# A helical minibinder against the biotin synthase of *Clostridium beijerinckii*

## The target and its site

The target is biotin synthase from *Clostridium beijerinckii*, an enzyme that inserts sulfur into dethiobiotin to make biotin. The sequence used here may be one domain of the full protein.

Target sequence: MEKLAEEIINGRRLTRSDDLEFLLTCDLKKICDGANKIRKTLCGESVDLCTIINGRSGKCSENCKFCAQSNHHKTEIKKYDFLDPNVILKDCKKNEANGVHRYSIVTAGRALVGSDFDKAVQAYKMMNKECSINLCASHGFLSEEQFVLLKEAGVTMYHANIETSKRNFHNICTTHSYDDKIKEIKLAQNAGLKVCSGGIIGMGETWYDRIDMAISLSELGVISIPINVLMPIKGTPLENLKRISNYDILRTIAIFRYINPTAYIRMAAGRTYFEDGGIEIFQSGSNATITGDMLTTVGNNTCQDKIMLQTLGFSI

The site combines loops, strand ends and short stretches of helix. Much of it is nonpolar, including Ile200, Leu230, Ile233 and Pro237, but Arg56 offers a positive charge, and several loops expose backbone groups that can hydrogen-bond.

The binder is a 65-residue minibinder built from four helices.

Starting design: SDDIYDGFAALFDDMFEDYGGDPEFFEKYLGLDDELLEEFFSDDFDYENNEVFKQIYEQMLLFSM

Modelled complex:
């Protein structure tokens, strides 16, 4: 592992044609130490902190009164407004003052369209004018014109996760193909946006699926790779489901660093499985994480994250 | 404030649309079955003091990134 880490530092890149089986069988400490060395040498000692805001977390408008009228299909008739751009700007300024490096408006759904997309563009323009924070966006399957509008508004990175391997994609998503996600990523890149793309582990996928995902992301030239861990939640029907082990999480992070040596390896869901805000994660090849006061249940807030990372010797 | 509740409801509706109205995704990967949905969308639900709700909402938000 140490020899391979030096080869990668010196310019070697792992591909689909390489024999990668040893990444699965080698000693965990050795692969994590090698990944940490690659990160330190090629990415430096800084950790990239990002936060998100749910763009559709505004109060119900006229339709909220309708939902309160005992309709049997509340969710079918309820519409949630896109947030007031001034609320977004205020939250962005707060996070910038707290030392967060990236701020993203997130909207789920196939694509953000119409007046809601116009409000998002307005919010990005306001943040670009009044903040220095890096702006990111996650708004679904946008058109080429919409990507150009985001870039002109000051957005520099677009989030478009591949979620899993090509072979496994149909097991988690039936409304889109894996190739649709690839087209989305390429369309964003063609508009001049950098791409943040990753996926979810612990959903029953194999180790070969995790390696295939890491290789596919390298081939796409993505610069930021969020890793989400499926967390079976106590008090749900999943509470007795065997979760992915911390050893397997750390091995995944290390493998992703070996395969994507210059990318941000971003810890998302699952950091709370580790003590002290996830110290081991950042010592195993990760150099990025999601932070912020919106993460309310079991994670550190932004202040605690900065302290933990500075104690480990990272620059913030 | 009700911002967390409204954000959850919007995120659920949007993610439900993304997965083609497939309730199997939410139950299989988030543990969000019909019983929990009825509880979470009830008028008297105390989302601020419910750890199950907070954890599900946070995981949904992170997956939507």
């Amino acid at each position: 592992m140490e020899k391979l880490a030096e080869e990668i530092i010196n310019g070697r890149r792992l591909t689909r044609s390489d024999d990668l089986e040893f990444l699965l069988t080698c000693d965990l400490k050795k692969i994590c130490d090698g990944a940490n060395k690659i990160r330190k040498t090629l990415c430096g000692e800084s950790v990239d902190l990002c936060t998100i805001i749910n763009g559709r977390s505004g109060k119900c408008s006229e339709n909220c009164k309708f939902c309160a009228q005992s309709n049997h299909h509340k969710t079918e008739i309820k519409k949630y407004d896109f947030l007031d751009p001034n609320v977004i700007l205020k939250d962005c300024k707060k996070n910038e003052a707290n030392g967060v490096h990236r701020y993203s408006i997130v909207t789920a759904g196939r694509a953000l369209v119409g007046s809601d997309f116009d409000k998002a563009v307005q919010a990005y323009k306001m943040m670009n004018k009044e903040c220095s924070i890096n702006l990111c966006a996650s708004h679904g399957f946008l058109s080429e014109e919409q990507f150009v509008l985001l870039k002109e508004a000051g957005v520099t990175m677009y989030h478009a996760n591949i979620e899993t391997s090509k072979r496994n994609f149909h097991n988690i998503c039936t409304t889109h193909s894996y190739d649709d996600k690839i087209k989305e990523i390429k369309l964003a890149q063609n508009a001049g946006l950098k791409v943040c793309s990753g996926g979810i582990i612990g959903m029953g996928e194999t180790w070969y699926d995790r390696i295939d995902m890491a290789i596919s992301l390298s081939e796409l030239g993505v610069i930021s790779i969020p890793i989400n861990v499926l967390m079976p939640i106590k008090g749900t029907p999943l509470e007795n489901l065997k979760r992915i082990s911390n050893y397997d999480i750390l091995r995944t992070i290390a493998i992703f660093r070996y395969i994507n040596p210059t990318a941000y390896i971003r810890m998302a869901a699952g950091r709370t499985y580790f003590e002290d805000g996830g110290i081991e994660i950042f010592q195993s090849g990760s150099n990025a994480t999601i932070t912020g006061d919106m993460l309310t249940t079991v994670g550190n807030n932004t202040c605690q994250d900065k302290i933990m990372l500075q104690t480990l010797g990272f620059s913030i | 404030s009700d911002d967390i509740y409204d954000g959850f409801a919007a995120l659920f509706d949007d993610m439900f649309e993304d997965y083609g109205g497939d309730p199997e995704f939410f139950e299989k990967y988030l543990g969000l079955d019909d019983e929990l949905l009825e509880e979470f969308f009830s008028d008297d639900f105390d989302y601020e003091n419910n750890e199950v709700f907070k954890q599900i909402y946070e995981q949904m938000l992170l997956f939507s990134m």

At the start, helix 1 of the binder runs past target residues Arg56, Tyr80 and Gly109, with binder Asp14 forming a salt bridge to Arg56. Helix 2 places Tyr29 against Ile172, Met203 and Leu230. Helix 4 lies along Ile233, Thr297 and Ile200. Every structure and every verdict below is computed; no binding has been measured. Each round modifies the baseline, the best design so far.

## Helix 2 at Leu238 and helix 1 at Cys173

The first round makes one replacement, L30R. In the baseline, binder Leu30 on helix 2 makes only marginal contact with target residues Thr236 and Leu238. The calculation strongly disfavors the arginine, and the baseline stands. The prediction no longer settles on a reliable placement, so there are no new contacts to read. A likely reason is that a long, charged side chain suits the nonpolar surroundings of Leu238 poorly.

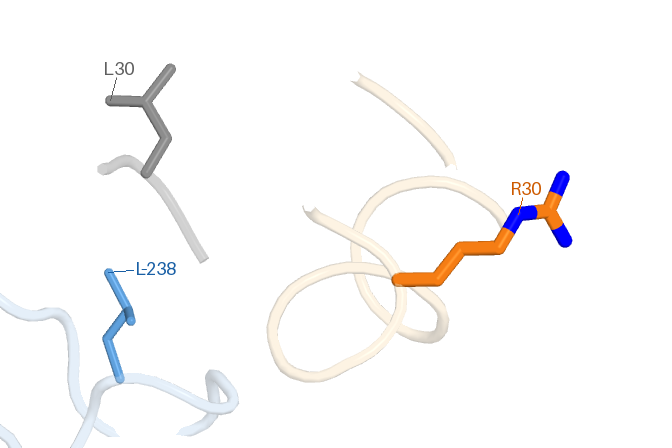
Close-up of L30R laid onto the earlier design's pose, with the old side chain in gray, the new one in orange and target residue Leu238 in blue. In every panel, a dashed line is a polar contact in that particular model; a bond that most other predictions lack is treated as absent in the text.

The next round tests Y19H near the end of helix 1, where the binder's tyrosine rests against target Cys173. Predicted affinity is essentially unchanged, so Tyr19 is kept. The histidine side chain instead hydrogen-bonds to the backbone of Ile172. One plausible reading is that this polar contact makes up for the lost aromatic surface.

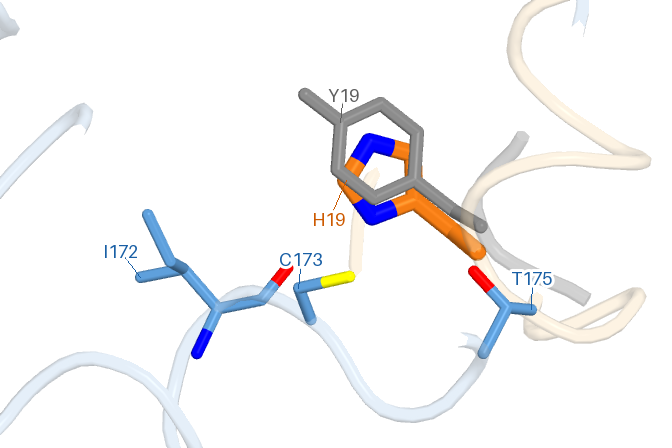
Close-up of Y19H beside target residues Ile172, Cys173 and Thr175.

## Helix 4 along Ile233 and Thr297

Three replacements come together in this round: L36M, I56V and E58A. Binder Leu36 touches Thr236, Ile56 touches Ile233, and Glu58 lies against Leu295 while hydrogen-bonding to Thr297. The combination ranks level with the baseline and is not adopted. Met36 now meets Pro237, Val56 keeps Ile233, and Ala58 retains only slight contacts around Leu295. Alanine cannot make the glutamate's side-chain hydrogen bond, yet no net cost appears. Because the edits are joined, one may be masking another.

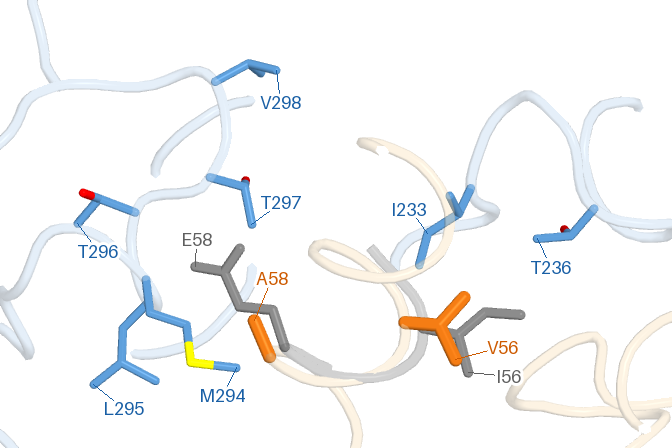
Close-up of E58A and I56V, with target residues Ile233, Thr236, Met294, Leu295, Thr296, Thr297 and Val298.

K54R follows on the same helix. Binder Lys54 packs against target Thr297. The calculation finds no meaningful difference, and the lysine stays. Arg54 grazes Thr296 instead, while binder Asp43, elsewhere in the design, gains a salt bridge to target Lys65. The two side chains share a positive charge, which may be why the exchange matters so little.

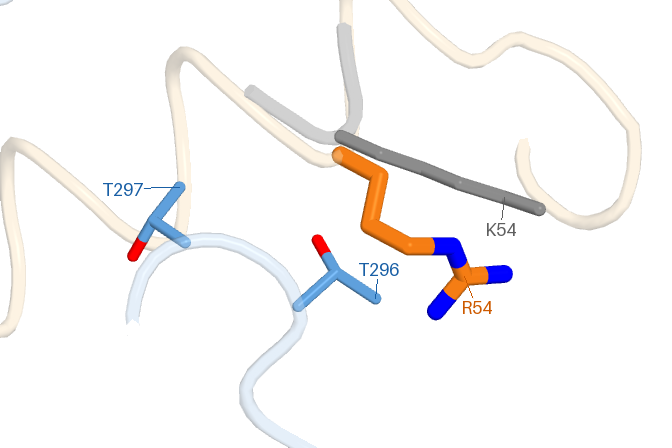
Close-up of K54R near target residues Thr296 and Thr297.

## Helix 1 over Asn54, Arg56 and Ala108

L11V trims a binder side chain that only brushes target residues Asn54 and Ala108. The modelled interface neither improves nor deteriorates, and Leu11 remains in the baseline. Val11 sits more firmly against Ala108. Both residues are nonpolar and similar in size, consistent with a neutral result.

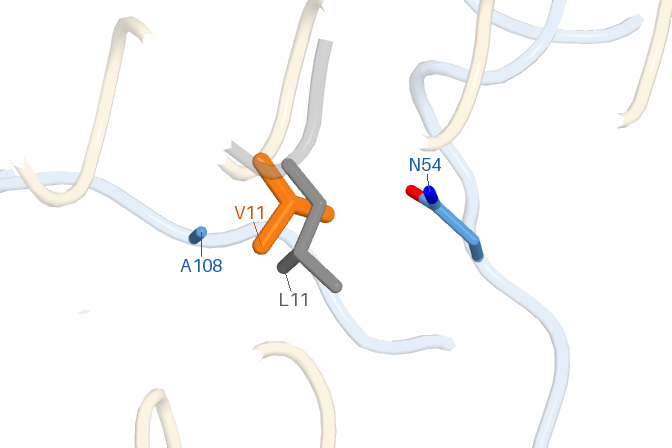
Close-up of L11V beside target residues Asn54 and Ala108.

The following round joins D6E, L11M and F41L. Binder Asp6 skims a patch from Arg56 to Cys60 and Tyr80, Leu11 is as before, and Phe41 on helix 3 has no steady contact with the target. Predicted affinity again stays level, and none of the three is carried forward. The binder's placement shifts: Glu6 loses its steady contacts, Met11 barely reaches Asn54, and Leu41 remains clear of the target. Backbone hydrogen bonds from Gly7 to Asn54 and from Asp18 to Thr175 disappear, while Glu58 gains one to the backbone of Val298. These losses and gains may offset each other.

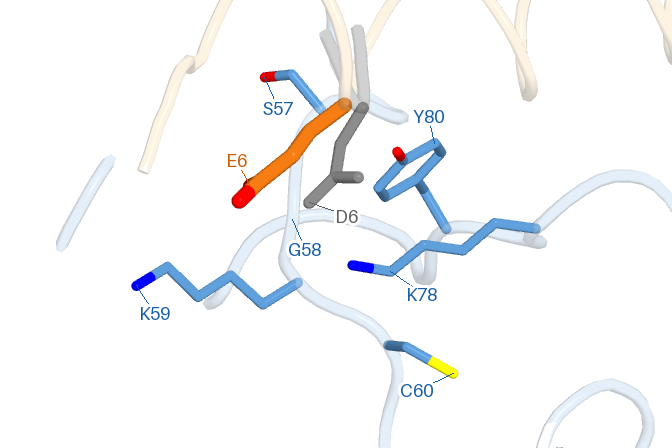
Close-up of D6E, with target residues Ser57, Gly58, Lys59, Cys60, Lys78 and Tyr80.

Now M15I, G31M and D43Y are introduced at once. Binder Met15 lightly touches Ala108, Gly31 sits in a loop near Thr236, Pro237 and Leu238, and Asp43 has no steady target contact. This version is expected to be a far weaker binder, and the baseline is retained. No dependable placement emerges, so the contacts cannot show which edit is at fault. Methionine is much larger than glycine, and crowding at position 31 is one possibility among several.

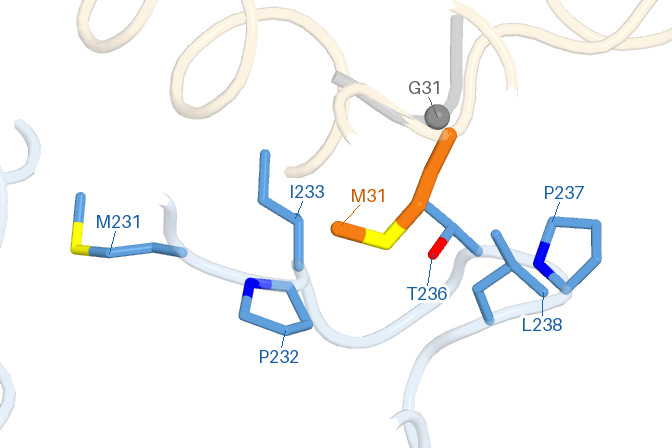
Close-up of G31M near target residues Met231, Pro232, Ile233, Thr236, Pro237 and Leu238.

## The Pro237 loop and the Tyr80 surface

D33E lengthens a binder loop residue that packs against target Pro237. It ranks far worse, and Asp33 is kept. Glu33 still touches Pro237, but the whole placement shifts: Leu36 loses Thr236, Val52 loses Gly235, and Phe41 picks up Ile77. Since the charge is unchanged, the extra length is the likelier cause.

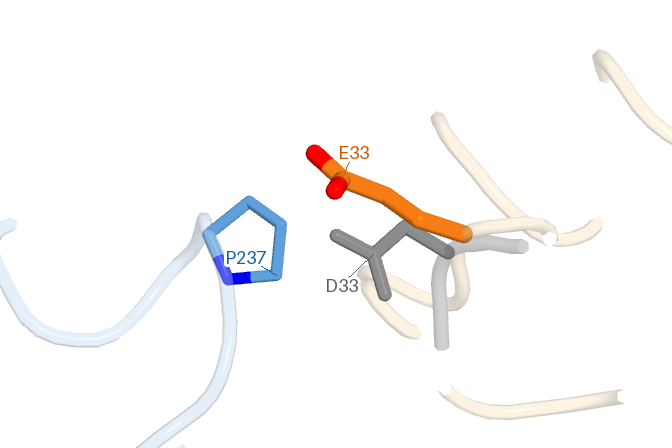
Close-up of D33E at target residue Pro237.

Another round combines A9G, Y29N and L36R. In the baseline, Ala9 packs on target Tyr80, Tyr29 covers Ile172, Met203 and Leu230, and Leu36 meets Thr236. The calculation disfavors the trio by a wide margin, leaving the baseline as it was. The prediction offers no trustworthy placement. Replacing Tyr29 removes a large aromatic surface from a nonpolar pocket and L36R adds a charge; either could contribute, but the round cannot separate them.

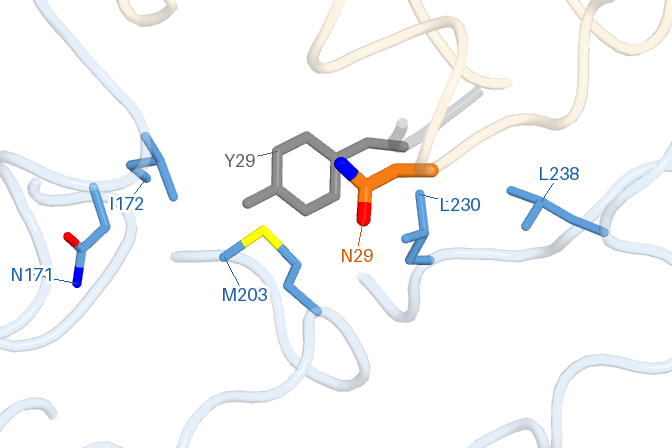
Close-up of Y29N among target residues Asn171, Ile172, Met203, Leu230 and Leu238.

A10G removes the small side chain that binder Ala10 rests on target residues Arg56 and Tyr80. The outcome is close to a tie, and Ala10 stays. Gly10 keeps only a faint touch on Tyr80, and Tyr19 loses its contact with Cys173. The methyl group lost is small, which may explain the small effect.

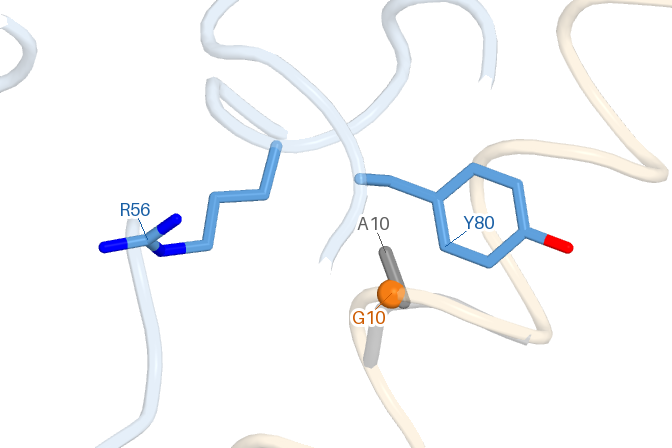
Close-up of A10G with target residues Arg56 and Tyr80.

## The loop from Ile233 to Leu238

Here L30F, D33N and Q55A are made together. Binder Leu30 grazes Thr236 and Leu238, Asp33 packs on Pro237, and Gln55 on helix 4 spans Ile233 and Thr297. Predicted affinity is higher, and all three replacements enter the new baseline. Phe30 also reaches toward Ile233, Asn33 holds Pro237, and Ala55 keeps Ile233, which Gln59 now touches too. Some contacts are lost, including Asp18's side-chain hydrogen bonds to the backbone of Gly109 and Arg110. Added nonpolar surface at position 30 may help, but the gain belongs to the set.

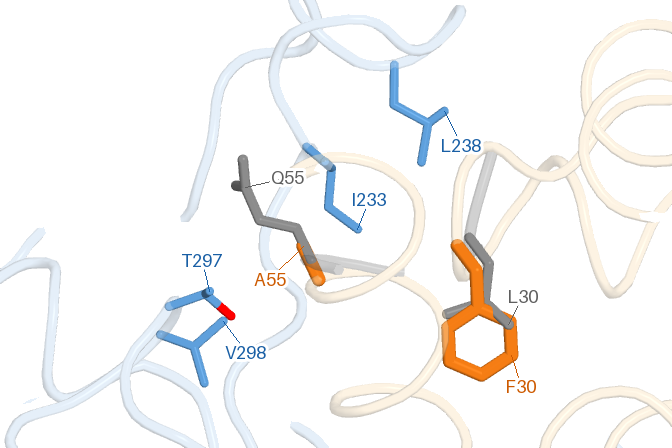
Close-up of Q55A and L30F, with target residues Ile233, Leu238, Thr297 and Val298.

From this new baseline, the next round applies M15L, N33I and V52Y. Met15 brushes Ala108, Asn33 packs on Pro237, and Val52 lies against Gly235. The result is expected to be a much weaker binder, so none is adopted. Yet Leu15 packs on Ala108 and Tyr52 covers both Lys234 and Gly235; only Ile33 loosens its hold, on Pro237. The contacts do not account for so large a drop, and the edits cannot be judged separately.

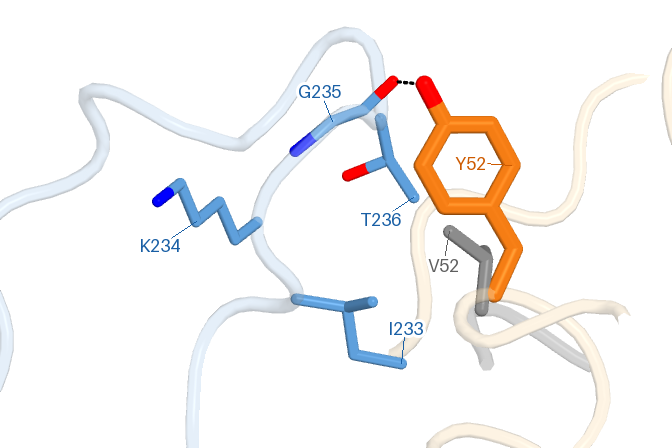
Close-up of V52Y near target residues Ile233, Lys234, Gly235 and Thr236.

L36F is then tried alone, at the helix 3 leucine that contacts target Thr236. The modelled interface deteriorates, and Leu36 is retained. Phe36 still meets Thr236, but Tyr29 loses Ile172, and both Ala55 and Gln59 lose Ile233. Phe63 gains Asn228 and Leu230 without rescuing the design. The bulkier ring may disturb its neighbors.

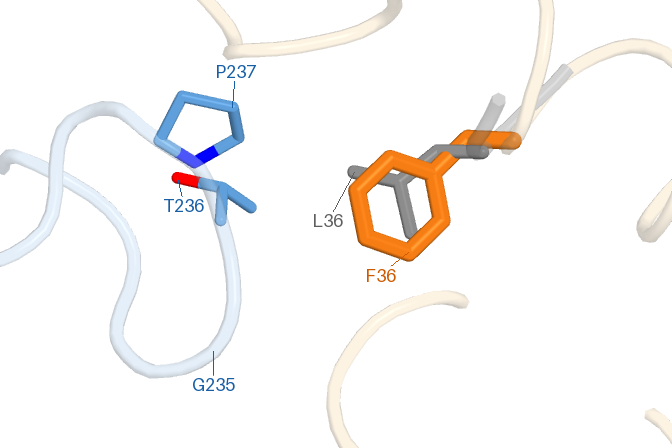
Close-up of L36F beside target residues Gly235, Thr236 and Pro237.

## The nonpolar pocket at Ile200

F63W enlarges an aromatic residue near the end of helix 4, where binder Phe63 packs on target Ile200. This single replacement is favored by the calculation and joins the baseline. Trp63 keeps Ile200, while Glu17 gains Arg110, Leu62 gains Leu295, and the backbone of Met65 hydrogen-bonds to His159. Tryptophan's larger aromatic surface probably suits this nonpolar pocket.

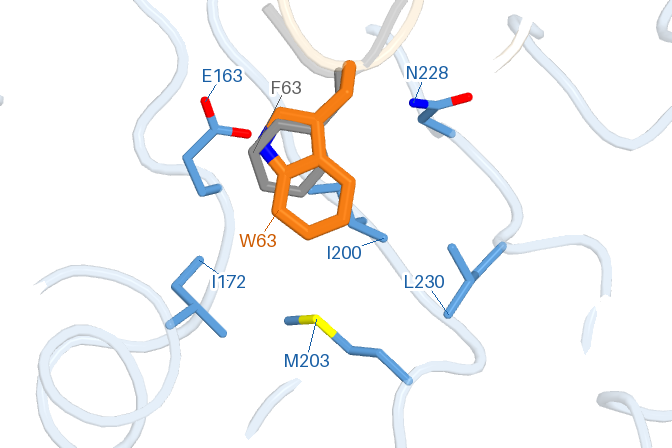
Close-up of F63W among target residues Glu163, Ile172, Ile200, Met203, Asn228 and Leu230.

## Helix 1 from Gly109 to Lys59

With Trp63 in place, D18E lengthens an acidic side chain. Binder Asp18 packs on Gly109 and His176, and its backbone hydrogen-bonds to Thr175. The two versions rank about equally, and Asp18 is kept. Glu18 preserves the backbone bond and His176 but gives up Gly109; Glu17 also loses its contacts with Arg110. The conserved charge may help explain the tolerance.

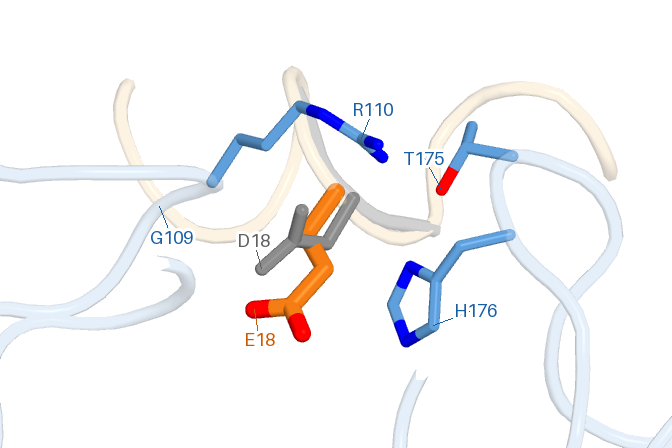
Close-up of D18E near target residues Gly109, Arg110, Thr175 and His176.

D3I replaces an acidic residue near the start of helix 1 that barely meets Ser57 and Lys59. It brings no appreciable change in predicted affinity, and Asp3 remains. Ile3 packs on Leu83, a natural partner for a nonpolar side chain, but Glu17 loses Arg110 and Tyr29 loses Ile172. The new contact may simply be offset.

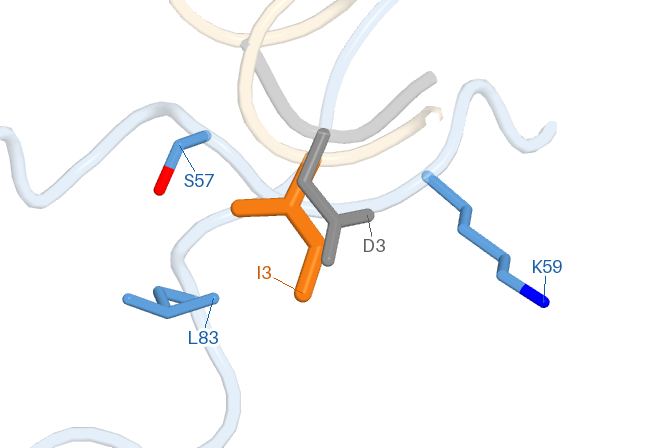
Close-up of D3I with target residues Ser57, Lys59 and Leu83.

M15W puts a large aromatic side chain where binder Met15 lightly touches Ala108. It ranks worse, and Met15 is retained. Trp15 gains no firmer hold on Ala108, and Asp13 loses both its hydrogen bond to Tyr80 and its packing there. Extra bulk is a plausible cause, despite new contacts from Trp63 and Met65.

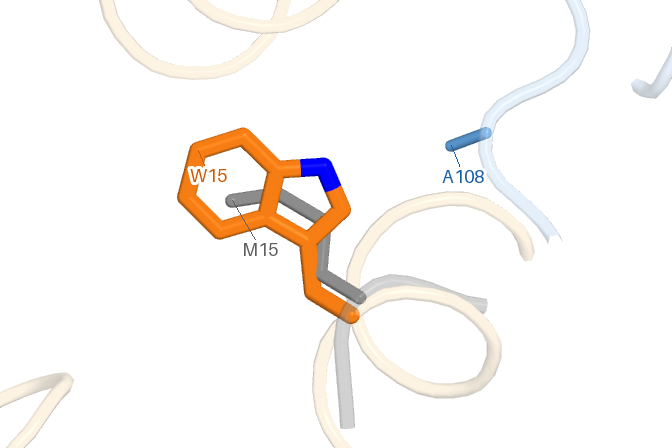
Close-up of M15W at target residue Ala108.

## The assembled interface

The best design overall is therefore the one carrying L30F, D33N, Q55A and F63W. It ranks far better than the starting design, and its predicted interface is confident.

Final design: SDDIYDGFAALFDDMFEDYGGDPEFFEKYFGLNDELLEEFFSDDFDYENNEVFKAIYEQMLLWSM

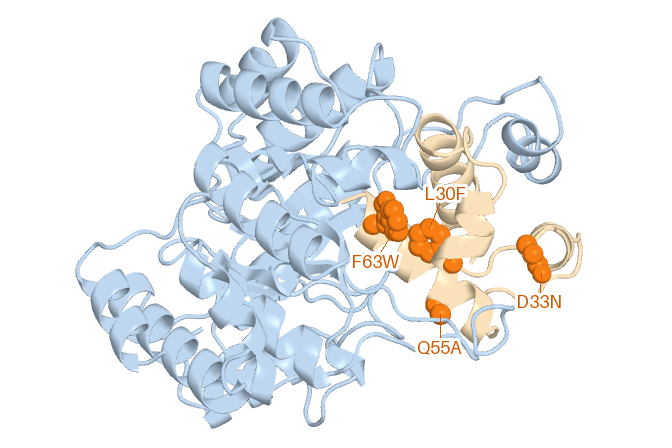
The whole final complex, with the target in pale blue, the binder in pale orange and the side chains that differ from the start as orange spheres.

## What this site asks of a binder

The predictions favor broad nonpolar and aromatic contact from helices 2 and 4. Position 63 gives the clearest lesson: tryptophan against Ile200 improves on phenylalanine when changed alone. Tyr29 fills the neighboring surface of Ile172, Met203 and Leu230. Its loss to asparagine accompanies a severe decline, though two other edits share the blame. At position 30, arginine alone is strongly disfavored, while phenylalanine belongs to a successful set.

Around Pro237, fit appears to matter more than extra reach. Position 33 favors a short polar side chain: glutamate alone is much worse, asparagine appears in the improved set, and isoleucine in a failed one. Leucine is the safest choice at position 36, since phenylalanine alone is worse, arginine appears in a failed set and methionine in a neutral one. Position 15 also favors the original methionine. Tryptophan alone is worse, and the sets containing isoleucine or leucine fail, though neither is tested by itself.

Other positions are more forgiving. Residues 10, 11, 18 and 19 on helix 1, and 54 on helix 4, accept the modest single replacements tried without a clear change, as does position 3 with a switch from acidic to nonpolar. That tolerance does not extend to every possible side chain.

The final model also relies on polar anchors: Asp14 with Arg56, the backbone of Gly7 with Asn54, and Glu58 with the loop from Thr296 to Val298. The first two are never replaced directly, and Glu58 is altered only within a neutral set, so their individual importance remains open. A sensible next design would keep them, preserve the large aromatic residues at 29 and 63, and avoid charge at position 30 and added bulk at 15 or 36. It would also treat new contacts with caution, because several replacements here gain them without any predicted benefit.